Biochemist: The target is a nucleotidyltransferase family protein from Chloroflexota.

Target: MDTHSLPSIAAVIAAAGFSRRMGHFKQLLPWGSSTVIRAVVGNLHTAGASPIVCVTGHRAAEIVAALEGSPAQILPNPHYTTSEMLTSYQTGIAALRTSQLTIHNSDFVGCLLALADQPHIPVTVLRQIIEQAQSTPDRIVIPSHAMRRGHPIYLPCRLWNELLGLPAHASLRTLLDQHSAEIGYVDVDTDAIRRDMDEWGEYERLRGEFDSDRNVKREM

Starting minibinder: MKEITFEEFIEGNKERIERGEKFLEKHREQFLKVGKKLGLTEEETEKALDQLLIFRVFDGLDVDDSEESKEKSYEVLKEEKLEKEAKQ

Folding the sequences together gives this model.
Amino acid sequence: MDTHSLPSIAAVIAAAGFSRRMGHFKQLLPWGSSTVIRAVVGNLHTAGASPIVCVTGHRAAEIVAALEGSPAQILPNPHYTTSEMLTSYQTGIAALRTSQLTIHNSDFVGCLLALADQPHIPVTVLRQIIEQAQSTPDRIVIPSHAMRRGHPIYLPCRLWNELLGLPAHASLRTLLDQHSAEIGYVDVDTDAIRRDMDEWGEYERLRGEFDSDRNVKREM
Amino acid sequence: MKEITFEEFIEGNKERIERGEKFLEKHREQFLKVGKKLGLTEEETEKALDQLLIFRVFDGLDVDDSEESKEKSYEVLKEEKLEKEAKQ
């Protein structure tokens, strides 16, 4: 296949919300040989997402430092204290749309809406979502496992103006509900798309699984 | 890679959807009263709750006879009121 002709898929990573339930800033926690946020960026990059926009809010300077030398473009969300998730995606998508209006060769057809605390989603799963999005660029693409959907979500460019027009108190769920018949679900062979690290025990479990898998691969 | 259609996703979740439908029917009059106080028609109220049911089930969450499901139902009706006002 001539990958030179495939449309590009961007990614927008929303920084953590207001919740401090773990007692830690999840994005900066250790993951493999680096941090959670750097792993998220690295996984998206390896899967073929470009450009990658990381929208920051709380502790932005530390995120900038953690992402030094990475392929991510970093943008602040000035409204993160009032509505972090939606306004972060709006901030990133507004920047991508502005990039599309330049003369530069920016030919992406939509973007992944990703979370900053999901380094455990395998590159192979991200690649599956990207490949499906390249196949059906005008449809929303959502990964599913055992008939339950997860993250990240692909949002086609044709819906970006609608998302940008949502009021600050709305949610991405409202947009998805209005377009439910236009969603393509990709069946993936892992529940990783539905696991999160909202509590310390969950982070430790996911990290332990990752470290164990990495050690097995190195010994082989 | 297998693509799952919306209809296939509905069928794969039919028992959970049916359970949520029973919850919504059990509390229908209560939800219609709340919707009316918020300025919503019966049709608007029922549509909002049906959408909540499908979306929660697809996210792997239950809609059942619980306090959480009732609170989520009231939240979606308040959200619907705000969207209606934003259109005016």

Structural biologist: All structures and binding effects here are computed predictions, not experimental measurements.

Biochemist: The first trial puts tyrosine in place of the binder's Gly12, a first-helix residue that grazes target Met147. Is binding preserved?

Structural biologist: No, it's predicted to be reduced. The variant has no reliable modelled placement on the target, so I can only suggest that the ring lacks room. The starting design remains the current lead.

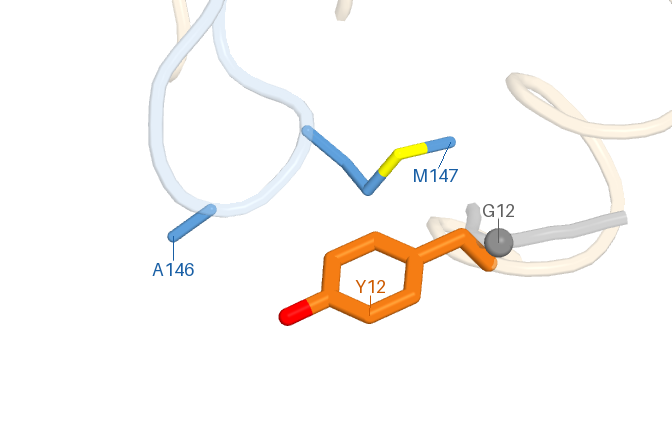
Tyrosine in place of binder Gly12, near target Ala146 and Met147, with the old residue gray, the new one orange and target residues blue. Here and below, any dashes link polar atoms that lie close in one sampled model; only those that persist from model to model count as bonds in the text.

Biochemist: In the binder's second helix, take tryptophan in place of Phe55 and leucine in place of Phe58. Both old rings rest on target Arg149; Phe55 also touches target Asp177, and Phe58 shares a backbone hydrogen bond with Arg149. Is binding better, or not?

Structural biologist: It's predicted to be worse, so neither mutation stays. No dependable arrangement emerges, and this pair cannot tell us which mutation is responsible.

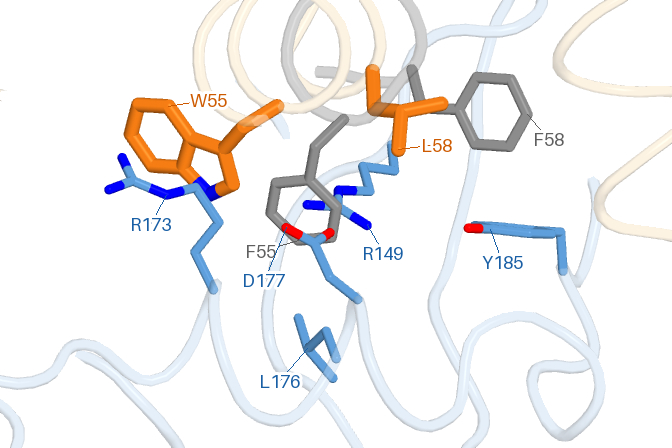
Tryptophan and leucine in place of binder Phe55 and Phe58, near target Arg149, Arg173, Asp177 and Tyr185.

Biochemist: Ile4, in the binder's N-terminal loop, lies against target Met147 and Asp187 and pairs its backbone with that of target Tyr185. What does tryptophan in place of Ile4 do to affinity?

Structural biologist: It raises predicted affinity greatly, and this variant becomes the current lead. Trp4 keeps those contacts and also packs against Tyr185, so the broad indole probably covers this patch more fully. Elsewhere, binder Glu79 replaces binder Asp59 as the salt-bridge partner of target Arg173, while binder Phe55 leaves target Asp177 and hydrogen-bonds through its backbone to target Arg149.

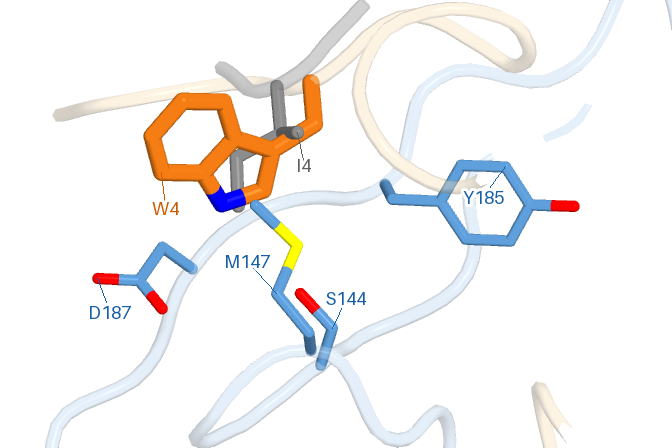
Tryptophan in place of binder Ile4, near target Ser144, Met147, Tyr185 and Asp187.

Biochemist: Next door, binder Glu3 meets the target through a hydrogen bond to Gln132, a salt bridge with Arg139 and packing against Gly184. Is binding preserved with valine in place of Glu3?

Structural biologist: Preserved and improved, the predictions say, so Val3 joins Trp4 in the current lead. It loses both polar bonds but nestles against Gln132 and Gly184. Valine favors an extended backbone, which may suit a segment running alongside a target strand.

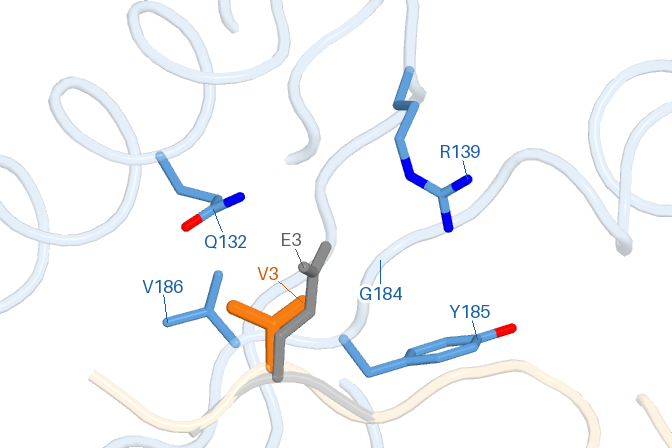
Valine in place of binder Glu3, near target Gln132, Arg139 and Gly184.

Biochemist: Now the binder gets tyrosine in place of Asn13 and glutamate in place of Leu82. Asn13, in the first helix, hydrogen-bonds to the backbone of target Met147; Leu82, in the third, has no consistent target contact in the current lead. Is binding better?

Structural biologist: No, it's predicted to be far worse, and both are dropped. The binder's placement becomes uncertain. Losing the asparagine's hydrogen bond is a plausible cause, but the two effects aren't separated.

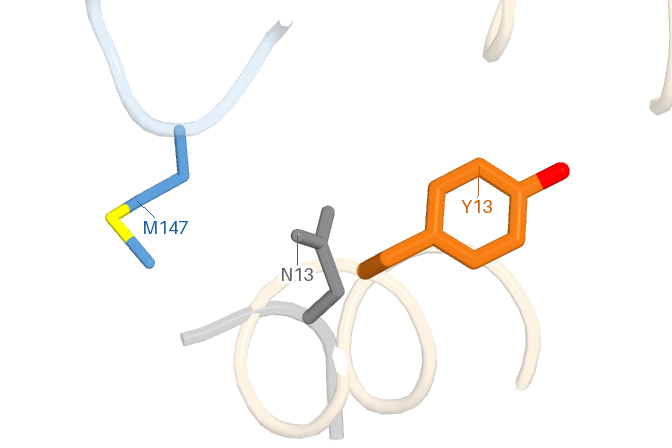
Tyrosine in place of binder Asn13, near target Met147.

Biochemist: Arg56, in the binder's second helix, makes no lasting contact with the target. What does tyrosine in place of Arg56 do to affinity?

Structural biologist: It reduces computed affinity, so arginine stays. Tyrosine makes no lasting contact either, and the interface doesn't explain the loss.

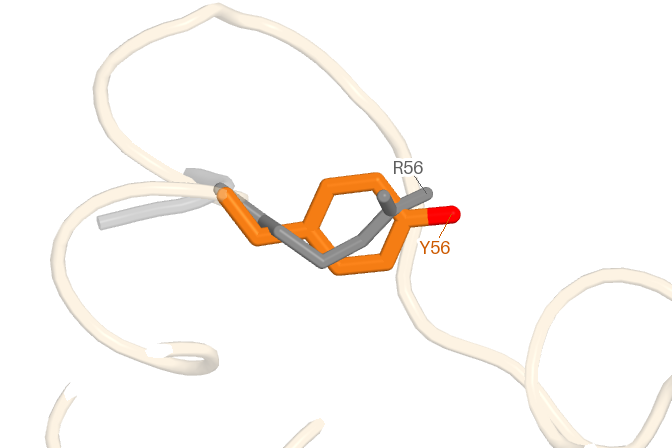
Tyrosine in place of binder Arg56, with no target residue close enough to be drawn.

Biochemist: Binder Trp4 covers target Met147, Tyr185 and Asp187. Is binding preserved with methionine in place of Trp4?

Structural biologist: No, predicted binding falls sharply, and the current lead keeps tryptophan. Methionine retains the backbone bond to Tyr185 and touches Met147 and Tyr185, but no longer packs against Asp187. Like isoleucine, it seems a poor substitute for a wide, flat ring.

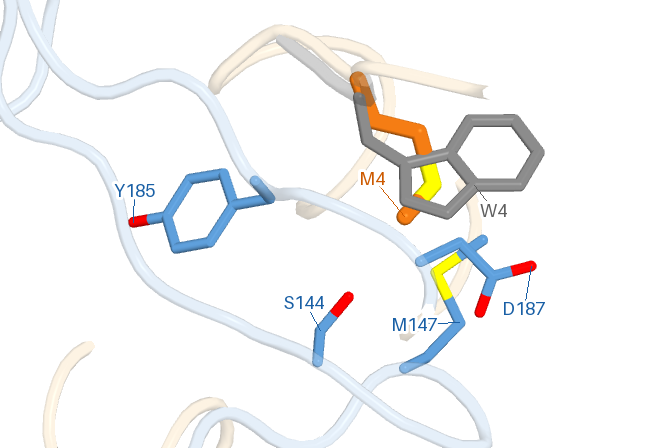
Methionine in place of binder Trp4, near target Ser144, Met147, Tyr185 and Asp187.

Biochemist: Binder Phe55 now leans on target Arg149 and Arg173. Is binding better with methionine in place of Phe55, or not?

Structural biologist: Not better; it's predicted to be about the same, so the current lead stands. Methionine only brushes target Arg149 and Asp177, and the salt bridge to Arg173 passes from binder Glu79 back to binder Asp59. The ring's packing apparently adds little overall.

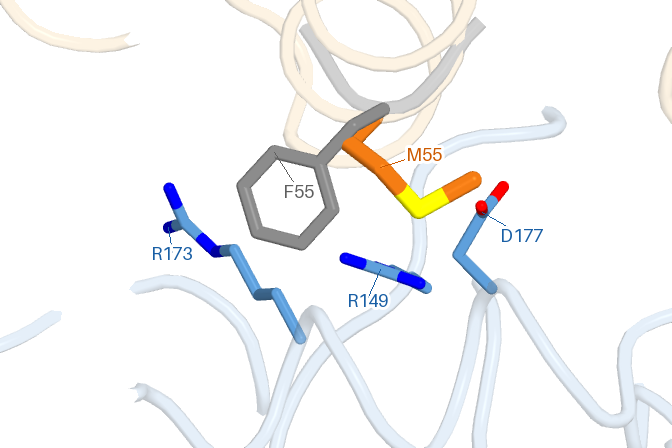
Methionine in place of binder Phe55, near target Arg149, Arg173 and Asp177.

Biochemist: Binder Phe58 sits against target Arg149 and Tyr185, with its backbone bonded to that of Arg149. What does histidine in place of Phe58 do to affinity?

Structural biologist: It reduces predicted affinity severely and isn't kept. Histidine preserves the backbone bond and packing with Arg149, and even adds hydrogen bonds to both target residues. But it stops packing against Tyr185, and binder Phe55 comes off Arg149. The new bonds probably don't repay the lost packing and the cost of taking a polar ring out of water.

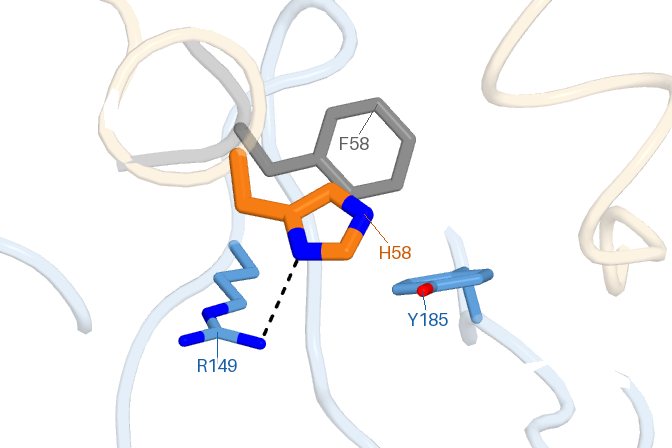
Histidine in place of binder Phe58, near target Arg149 and Tyr185.

Biochemist: Phe9, in the binder's first helix, contacts target Ser144, Met147, Arg148 and Tyr185. Is binding preserved with valine in place of Phe9?

Structural biologist: No, modelled binding is reduced, so Phe9 stays. Valine reaches Met147 and Tyr185 but not Ser144 or Arg148. Though hydrophobic, it is probably too short to fill the space.

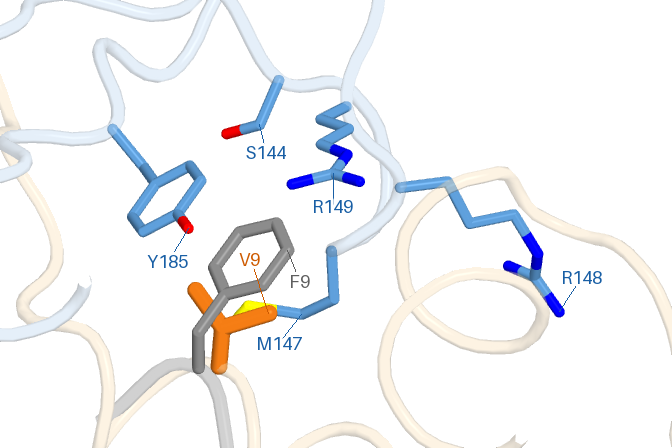
Valine in place of binder Phe9, near target Ser144, Met147, Arg148 and Tyr185.

Biochemist: This trial gives the binder isoleucine in place of Asn13 and tryptophan in place of Asp59. Asn13 bonds to the backbone of target Met147, and Asp59, in the second helix, forms a salt bridge with target Arg149. Is binding better?

Structural biologist: No, the prediction is much worse, and neither is carried forward. Ile13 touches Met147 without the hydrogen bond, while Trp59 spreads over target Arg149, Gly150, His151 and Ile153 without the salt bridge. Contacts appear elsewhere, including a salt bridge from binder Asp62 to target Arg148, but others vanish, including binder Phe58 against target Tyr185. Added bulk seems not to replace well-matched polar partners, though neither mutation can be blamed alone.

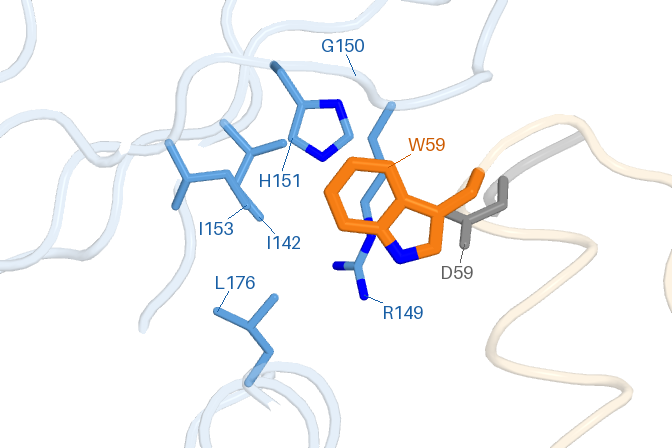
Tryptophan in place of binder Asp59, near target Arg149, Gly150, His151 and Ile153.

Biochemist: Back to binder Phe58, with its backbone bond to target Arg149 and its ring against Arg149 and Tyr185. What does proline in place of Phe58 do to affinity?

Structural biologist: It lowers expected affinity, so phenylalanine remains. Proline loses those contacts and merely skims target Met147, while binder Phe55 stops packing against target Arg149 and Arg173. Besides removing the aromatic ring, proline lacks an amide hydrogen and may distort this part of the helix.

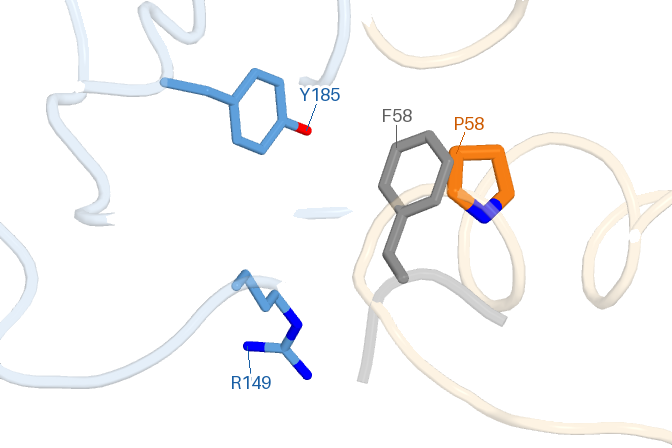
Proline in place of binder Phe58, near target Arg149 and Tyr185.

Biochemist: Glu83, in the binder's third helix, only just reaches target Thr174. Is binding preserved with glutamine in place of Glu83?

Structural biologist: Yes, it's essentially preserved in the predictions, and the current lead is unchanged. Glutamine hydrogen-bonds to Thr174, but that may simply replace a comparable bond to water.

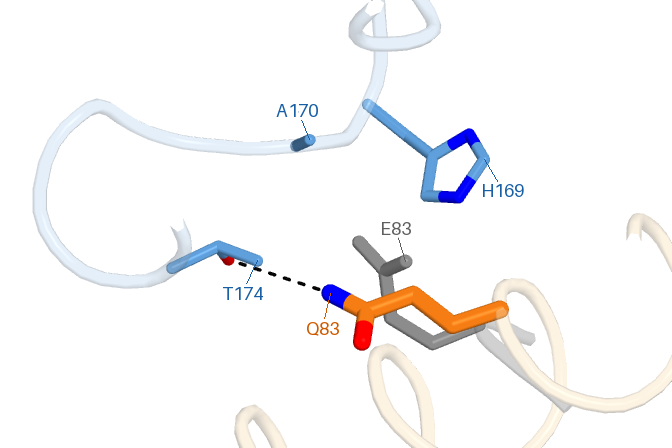
Glutamine in place of binder Glu83, near target His169, Ala170 and Thr174.

Biochemist: Glu8, in the binder's first helix, has a glancing contact with target Met147. Is binding better with phenylalanine in place of Glu8, or not?

Structural biologist: It's predicted to be far worse, so Glu8 stays. There is no trustworthy bound structure, and the faint original contact doesn't explain so large a loss.

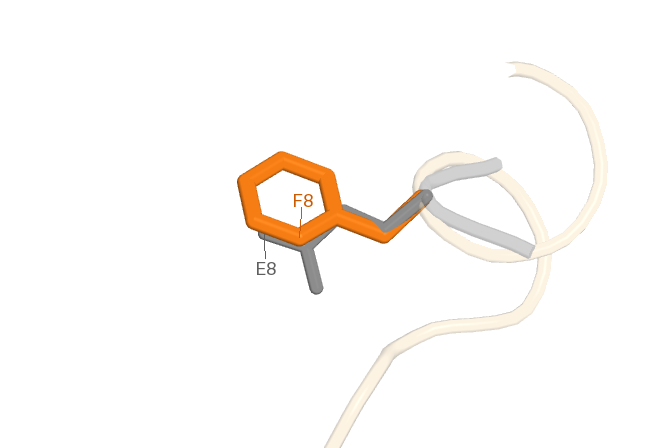
Phenylalanine in place of binder Glu8, with no target residue close enough to be drawn.

Biochemist: Consider histidine in place of binder Phe6 with tryptophan in place of binder Phe55. Phe6, early in the first helix, touches target Ser180, and Phe55 touches target Arg149 and Arg173. What does the pair do to affinity?

Structural biologist: It leaves predicted affinity about where it is, and neither is adopted. His6 still meets Ser180, while Trp55 keeps Arg173 but not Arg149. Both positions look tolerant. That casts suspicion on Leu58 in the earlier pairing with Trp55, although the surrounding sequence differs.

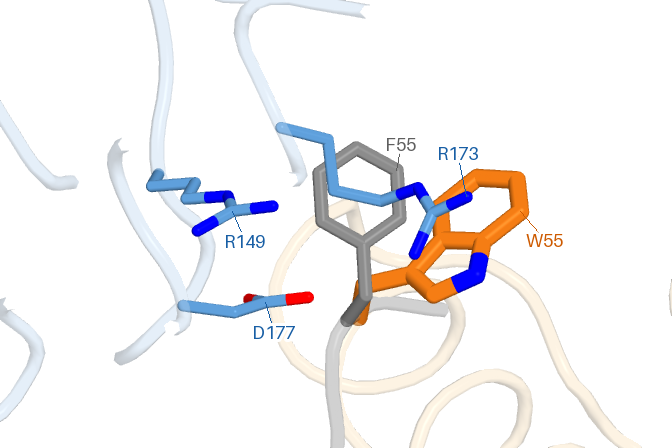
Tryptophan in place of binder Phe55, near target Arg149, Arg173 and Asp177.

Biochemist: What about alanine in place of binder Phe58 and lysine in place of binder Leu82? Phe58 engages target Arg149 and Tyr185, while Leu82 has no regular target partner. Is binding preserved?

Structural biologist: No, it's computed to be weaker, so both are set aside. Ala58 keeps the backbone bond and packing with Arg149 but loses Tyr185, and Lys82 finds no partner. Binder Phe55 also loses its packing, and binder Glu79 its salt bridge with target Arg173. The missing ring is the likelier cause, though this trial doesn't isolate it.

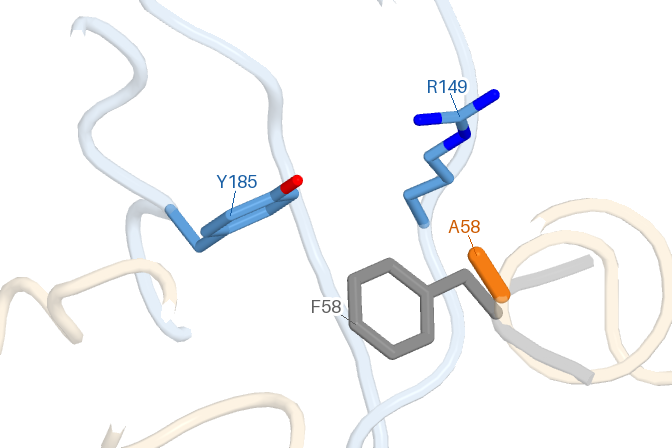
Alanine in place of binder Phe58, near target Arg149 and Tyr185.

Biochemist: Now take proline in place of binder Phe6, which touches target Ser180, and serine in place of binder Phe55, which lies against target Arg149 and Arg173. Is binding better, or not?

Structural biologist: Better, yes, by prediction, and both enter the current lead. Pro6 rests against target Ala181, while Ser55 hydrogen-bonds to Arg149 and still touches Arg173. Proline often fits a helix's first turn, and a small hydroxyl-bearing residue may suit the space by these arginines, but either mutation or both could supply the gain.

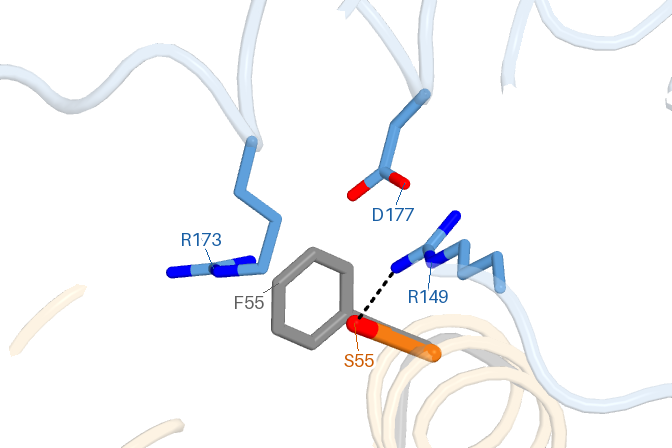
Serine in place of binder Phe55, near target Arg149, Arg173 and Asp177.

Biochemist: Which design comes out best overall?

Structural biologist: The one carrying Val3, Trp4, Pro6 and Ser55. It is predicted to bind far better than the start, with a confidently modelled interface.

Its sequence is: MKVWTPEEFIEGNKERIERGEKFLEKHREQFLKVGKKLGLTEEETEKALDQLLISRVFDGLDVDDSEESKEKSYEVLKEEKLEKEAKQ

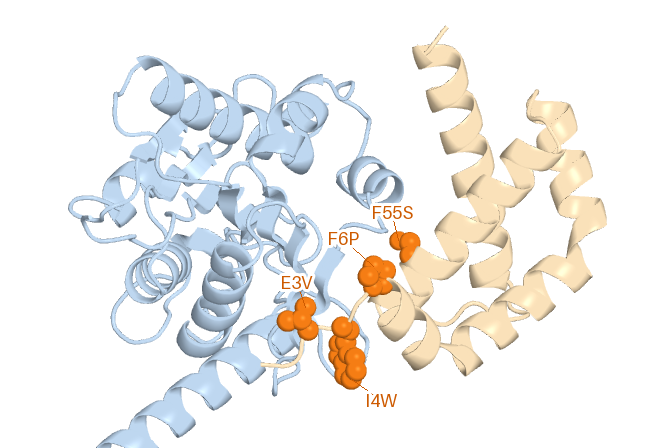
The whole final complex, with the target pale blue, the binder pale orange and side chains that differ from the start as orange spheres.

Biochemist: So what does this target want from a binder?

Structural biologist: The predictions favor an N-terminal segment running along the target's strand, with the backbones of binder Lys2 and Trp4 bonded to target Asp187 and Tyr185. At binder position 3, valine is preferred to glutamate despite the lost salt bridge. Aromatic rings appear to carry the interface: binder Trp4 and Phe9 around target Met147 and Tyr185, and binder Phe58 against target Arg149 and Tyr185.

They also favor keeping binder Asn13 to bond with the target's Met147 backbone and acidic binder Asp59 to pair with target Arg149, although that evidence comes from paired mutations. Binder positions 6 and 55 are more forgiving, with proline and serine together the best combination tried.

They disfavor smaller side chains at binder positions 4 and 9, a polar ring or proline at 58, and aromatic replacements for binder Glu8, Gly12 or Arg56. An extra hydrogen bond alone is no promise of stronger predicted binding, especially when it costs the packing of a key ring.